# Side-chain changes in a minibinder against heat shock protein 15

The target was heat shock protein 15 from Alphaproteobacteria, or possibly one domain of it. The binding site comprised a set of β-strands and the loops around them, including a proline-rich stretch toward the C-terminus.

Target sequence: MTTATTRQRLDRWLWQARFFKTRTLAARQVTEGHVRVNGDRVTKPAHGVEPGDALTFRQADRIRVVEVVGLADRRGPASEAQALYSDHSPAPVPRVGPRPTGRDRRRLDASRDGAAD

Starting binder, 64 residues: HSSRSSFSARKLREIIRAIIEMMREMGYSEEEIYEHLESFAERVENPKIAEEIIKEVIRELRKR

In silico complex, binder last:
């Protein structure tokens, strides 16, 4: 148990909340610019987060929006992880089928073709 | 009473802008983005305020 802290590293918190399977993967999502804190892109895995912060990030092909509710001193079971945040993530929107638009051409091909629909 | 899971109007605006920008980078259509934003709005404490902010942000981002 660490000394009473009001902040936790962004990468560690994401891992403790079970959004990513390993700390290394969580840190990578941060360094690759896939995570925003209160709207601002953050690339420093050690960036401090605290209760009340809004995290917006990509998880697989989803957009997640969560509010930090608590900090943890370990990565516990799923029930403990779920208590760390309030989930405001939009429901996944099904991608439009394989329609050849310029926008869809660039992004949809990887996702949609993999799903075979 | 405490405002459970409620973001301030400023924070909501920043989150909504972030969702739009991220989804555009991922190649979603404007219609898909709007559906996502509507879904997000239903998952905050005051959906009516969030919907107002969504309209404001979309209007701002369409001024080009």
């Amino acid at each position: 148990m660490t000394t009473a802290t009001t902040r936790q590293r962004l990468d560690r918190w994401l891992w403790q909340a079970r959004f990513f399977k390993t700390r290394t993967l969580a840190a990578r999502q941060v360094t690759e610019g896939h995570v925003r804190v209160n709207g601002d892109r953050v690339t420093k895995p050690a960036h401090g987060v605290e209760p009340g912060d809004a995290l917006t990030f990509r998880q697989a092909d989803r957009i997640r929006v969560v509010e930090v509710v608590g900090l943890a001193d370990r990565r516990g079971p799923a029930s403990e992880a779920q208590a760390l945040y309030s989930d405001h993530s939009p429901a996944p929107v099904p991608r439009v089928g394989p329609r050849p638009t310029g926008r869809d051409r660039r992004r949809l091909d990887a996702s949609r073709d993999g799903a075979a629909d | 009473h405490s405002s459970r899971s409620s973001f301030s109007a400023r924070k909501l605006r920043e989150i909504i802008r972030a969702i739009i920008e991220m989804m555009r980078e991922m190649g979603y259509s404007e219609e898909e983005i709007y559906e996502h934003l509507e879904s997000f709005a239903e998952r905050v404490e005051n959906p009516k305020i969030a919907e107002e902010i969504i309209k404001e942000v979309i209007r701002e981002l369409r001024k080009r």

All structures were computed, and every reported shift in binding reflects a prediction of the variant's interface rather than a measurement.

Initially, helix 1 of the binder lay across target Ala54, Thr56, Ile63 and Val65 and formed salt bridges with target Arg36 and Arg41. Helix 2 met the target loop from His88 to Val93. Each round altered the working design, meaning the best design up to that point.

## The strand face and the adjoining loop

After I15Y+E35K+S39G+R43H in round 1, predicted affinity was much lower. Binder Tyr15 still touched target Ala54 and Val65, and position 35 had little contact to lose. Binder Gly39 and His43, however, gave up the packing on target Pro90 and His88 and the hydrogen bonds to that loop. Releasing the loop may explain the loss, although the changes were not tested separately.

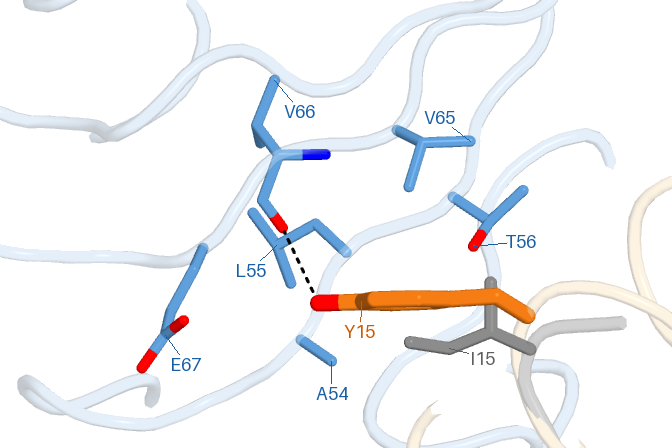
I15Y, with the old side chain gray, the new one orange, and target residues including Ala54 and Val65 blue. Dashes in these pictures mark polar contacts in a single prediction; a bond that most other predictions lack is treated as absent in the text.

Round 2 predicted that, should the binder carry I15L+A18L+E25K+F40R, its affinity would fall sharply. The variant could not be placed reliably, so its contacts were unknown. Plausibly, binder Lys25 repelled target Arg41, the former salt-bridge partner, while binder Arg40 brought charge where phenylalanine had covered target Val65 and Pro90.

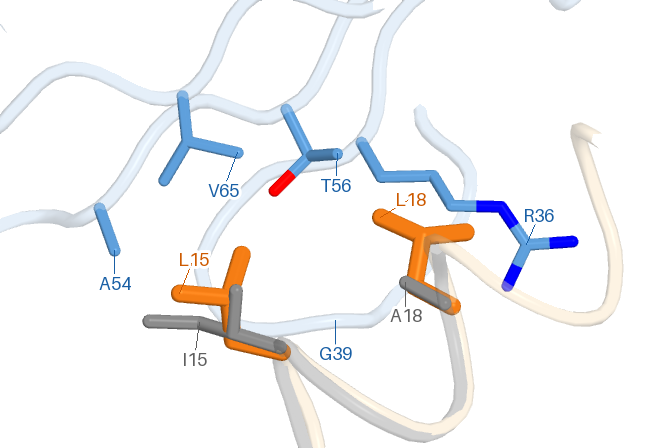
I15L+A18L, overlaid on the earlier pose, near target Arg36, Ala54 and Val65.

I15W, applied alone in round 3, yielded a looser predicted binder. Tryptophan kept the contacts with target Ala54 and Val65, reached Val66 and Glu67, and hydrogen-bonded to the Leu55 backbone. Meanwhile, binder Phe7 lost its packing on target Ala54 and Glu67, suggesting that the large ring gained its contacts at a neighbor's expense.

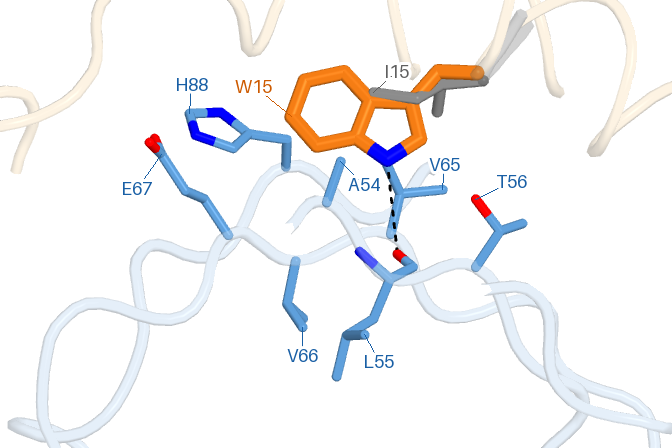
I15W among target Ala54, Leu55, Val65, Val66 and Glu67.

## The binder's loops and helix 2

In round 4, the computed outcome of E45A was essentially unchanged binding. Neither glutamate nor alanine at this binder loop position had a lasting contact with the target, and the change was set aside.

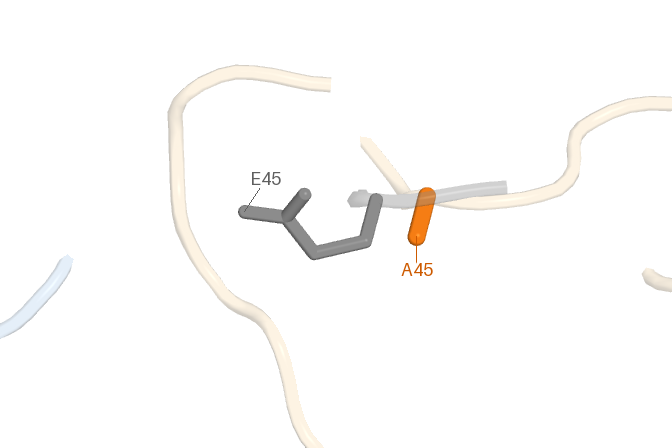
E45A, with no target residue near enough to be drawn.

As a result of S29D in round 5, predicted affinity was neither gained nor lost. This residue, in the loop between binder helices 1 and 2, did not engage the target steadily in either form. Serine was retained.

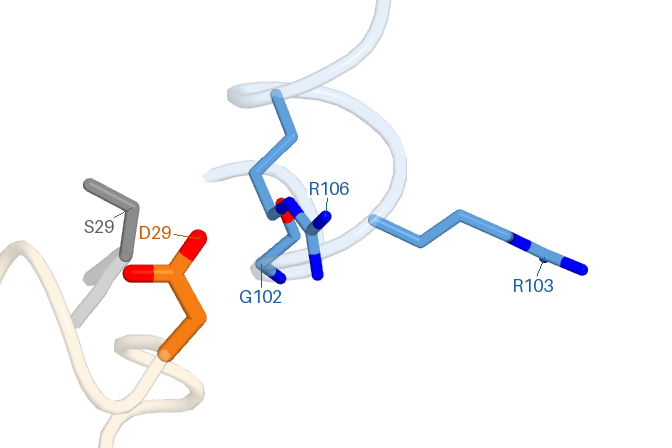
S29D with target Gly102, Arg103 and Arg106.

After H36V in round 6, modelled affinity was higher. In binder helix 2, histidine had touched target Ile63, Pro90 and Val93, whereas valine rested only on Pro90. The contacts did not explain the gain, though a compact nonpolar group may fit beside proline better than a polar ring does. H36V entered the working design.

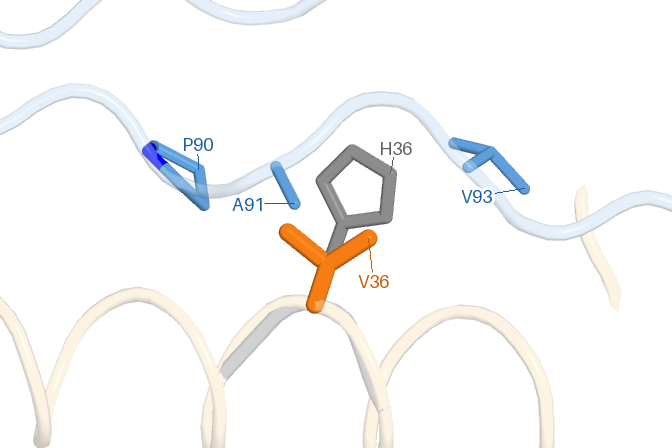
H36V, with the old binder overlaid on the new pose, beside target Pro90, Ala91 and Val93.

## The binder's N-terminal loop and helix 1

Round 7 indicated that, should the binder carry K11R, its predicted affinity would hold steady. Arginine in helix 1 reproduced lysine's hydrogen bonds to target Asn38 and the Gly52 backbone, adding some packing against Asn38. Either long, basic side chain appeared to serve, and Lys11 stayed in the working design.

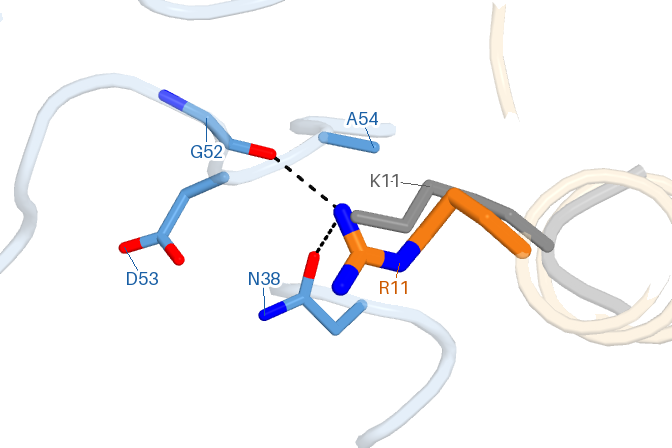
K11R beside target Asn38, Gly52 and Ala54.

S5I, applied in round 8, yielded a binder expected to hold the target more loosely. Serine in the binder's N-terminal loop had only grazed target His88, while isoleucine lay against target Glu67. A hydrophobic group may be a poor partner for that acidic residue, but the contacts gave no firm explanation.

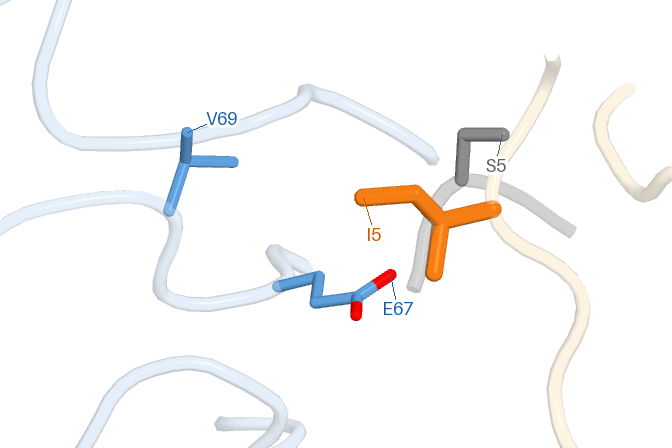
S5I near target Glu67 and Val69.

The predicted outcome of I15Q+A18Q+R43A+R64D in round 9 was a large loss. Binder Gln15 made only faint contact with target Ala54 and Val65, as might be expected of a polar group on a nonpolar patch. Binder Ala43 lost arginine's packing on target Pro90 and its hydrogen bond to the Ser89 backbone. A new hydrogen bond from binder Gln18 to target Thr56 apparently did not compensate, and binder position 64 remained out of contact.

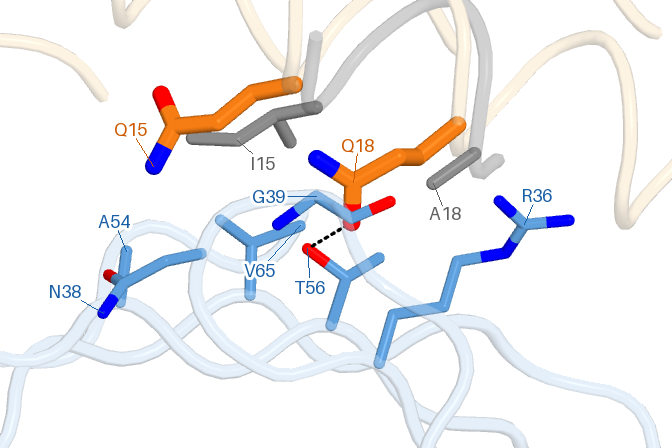
I15Q+A18Q facing target Arg36, Ala54, Thr56 and Val65.

As a result of K11R+E14Q+M22L+P47R in round 10, predicted affinity was gained. In helix 1, binder Leu22 kept methionine's contacts with target Arg36, Thr56, Phe57 and Ile63, and exchanged Arg58 for His34. Binder Gln14 and Arg11 both settled against target Asn38, while Arg47 in helix 3 stayed off the interface.

Leucine, being less flexible than methionine, may have filled the site at a lower entropic cost. Credit could not be assigned, however, because only K11R had been tested alone, with a neutral result. All four changes were carried forward.

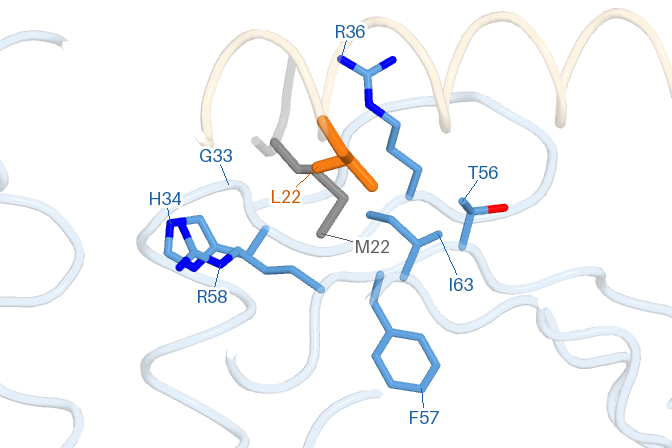
M22L among target His34, Arg36, Thr56, Phe57 and Ile63.

## The contact faces of helices 1 and 2

After L22N+M26Y+E32W+S39F in round 11, computed affinity was far lower. Binder Asn22 traded leucine's broad packing for a hydrogen bond to target Arg36. Binder Trp32 lost a salt bridge to target Arg99, and binder Phe39 lost the hydrogen bond to the backbone of target Ala91. Although binder Tyr26 hydrogen-bonded to target Arg58 and Arg95, the binder shifted on the target, and several of these losses probably contributed.

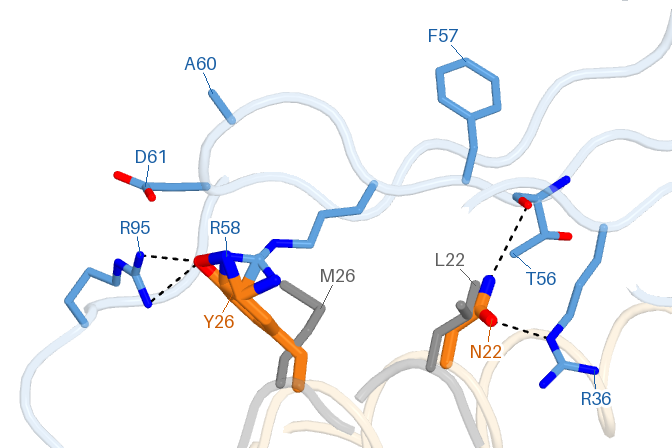
L22N+M26Y near target Arg36, Arg58, Asp61 and Arg95.

Round 12 predicted that, should the binder carry Q14L+E25Y+V36L+S39W, its affinity would drop steeply. The two leucines preserved the existing contacts at their positions. Binder Tyr25 could not form the salt bridge with target Arg41, and binder Trp39 gave up the hydrogen bond to target Ala91, making these the likelier causes. Helix 1 also lost some packing on target Ala54 and Val65.

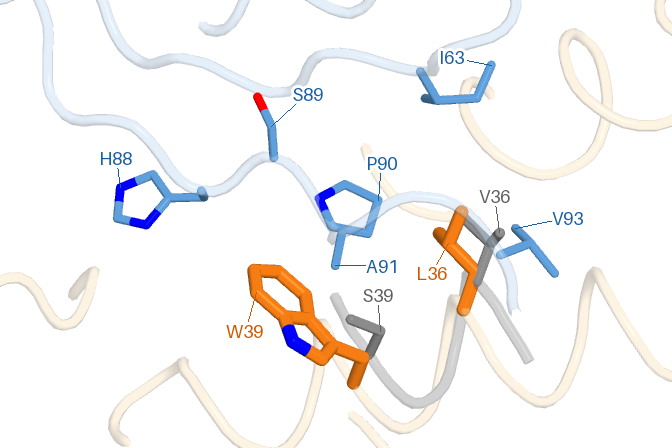
V36L+S39W along target Ser89, Pro90, Ala91 and Val93.

S39D, applied in round 13, yielded a binder predicted to be equivalent to the working design. Unlike the glycine and aromatic residues tried there, aspartate retained both the packing on target Pro90 and the hydrogen bond to the Ala91 backbone. A small polar side chain thus seemed sufficient, and serine was kept.

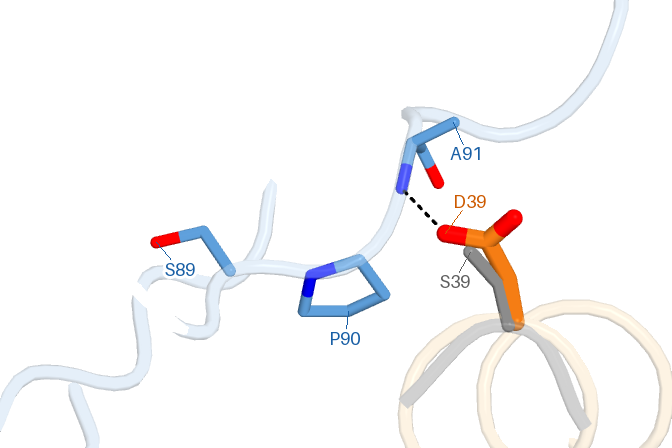
S39D beside target Ser89, Pro90 and Ala91.

In round 14, the outcome of L22E was a loss of predicted binding. Glutamate touched only target Ile63, abandoning His34, Arg36, Thr56 and Phe57. This single change suggested that the site preferred nonpolar packing to a negative charge, despite the nearby target arginines.

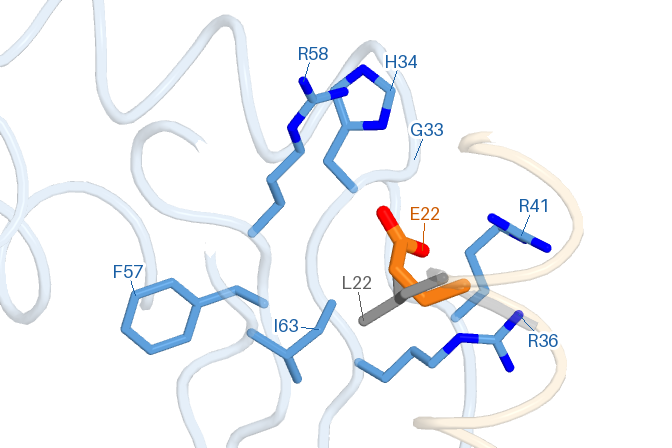
L22E near target His34, Arg36, Arg58 and Ile63.

## The interface core and the binder's N-terminus

As a result of F7Y+I15L+A18S+F40D in round 15, much predicted affinity was lost. Binder Tyr7 no longer rested on target Glu67 and His88. Binder Ser18 lost contact with target Arg36, and binder Asp40 with target Val65, whereas binder Leu15 kept its partners. The loss of aromatic packing at positions 7 and 40 was a plausible cause, but neither was isolated.

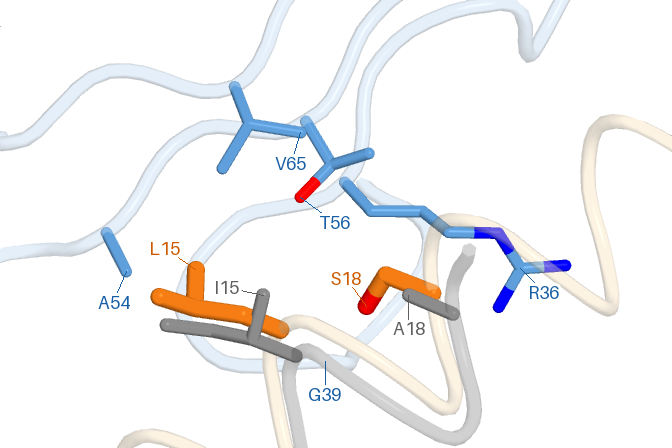
I15L+A18S opposite target Arg36, Ala54, Thr56 and Val65.

After H1P in round 16, expected affinity was about the same. The binder's first residue had no persistent contact with the target before or after, and the change was not adopted.

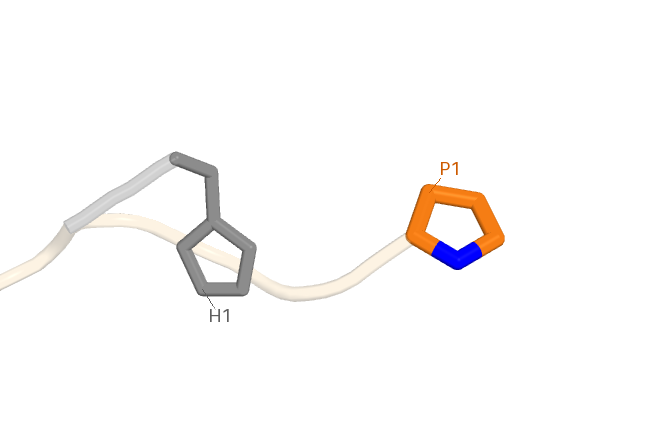
H1P, with the old binder overlaid on the new pose and no target residue near enough to be drawn.

## The whole interface

The best design was that of round 10, carrying K11R+E14Q+M22L+H36V+P47R. Its interface was modelled with confidence, and its predicted binding was far better than that of the starting design.

Final sequence: HSSRSSFSARRLRQIIRAIIELMREMGYSEEEIYEVLESFAERVENRKIAEEIIKEVIRELRKR

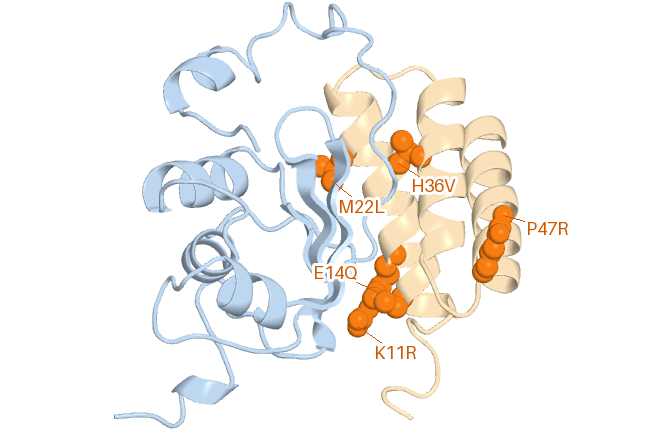
The final complex, with the target pale blue, the binder pale orange and the side chains that differ from the start as orange spheres.

On the target's strands, the predictions favored moderately sized nonpolar side chains: binder Ile15 over target Ala54 and Val65, and binder Leu22 among target His34, Arg36, Thr56, Phe57 and Ile63. Along the target loop, they favored compact valine at binder position 36 and a small hydrogen-bonding residue, serine or aspartate, at 39. Lysine or arginine served equally at binder position 11, beside target Asn38 and Gly52.

The favored design also kept binder Phe7 and Phe40 for aromatic packing, Ala18 against the strands, Arg43 for hydrogen bonds to the loop, and Glu25 and Glu32 opposite target Arg41 and Arg99. Support for these was less direct, since they were replaced only in combination.

The predictions disfavored tryptophan at binder position 15, glutamate at 22 and isoleucine at 5, as well as combinations that removed the hydrogen bonds to the target loop or the salt bridges to its arginines.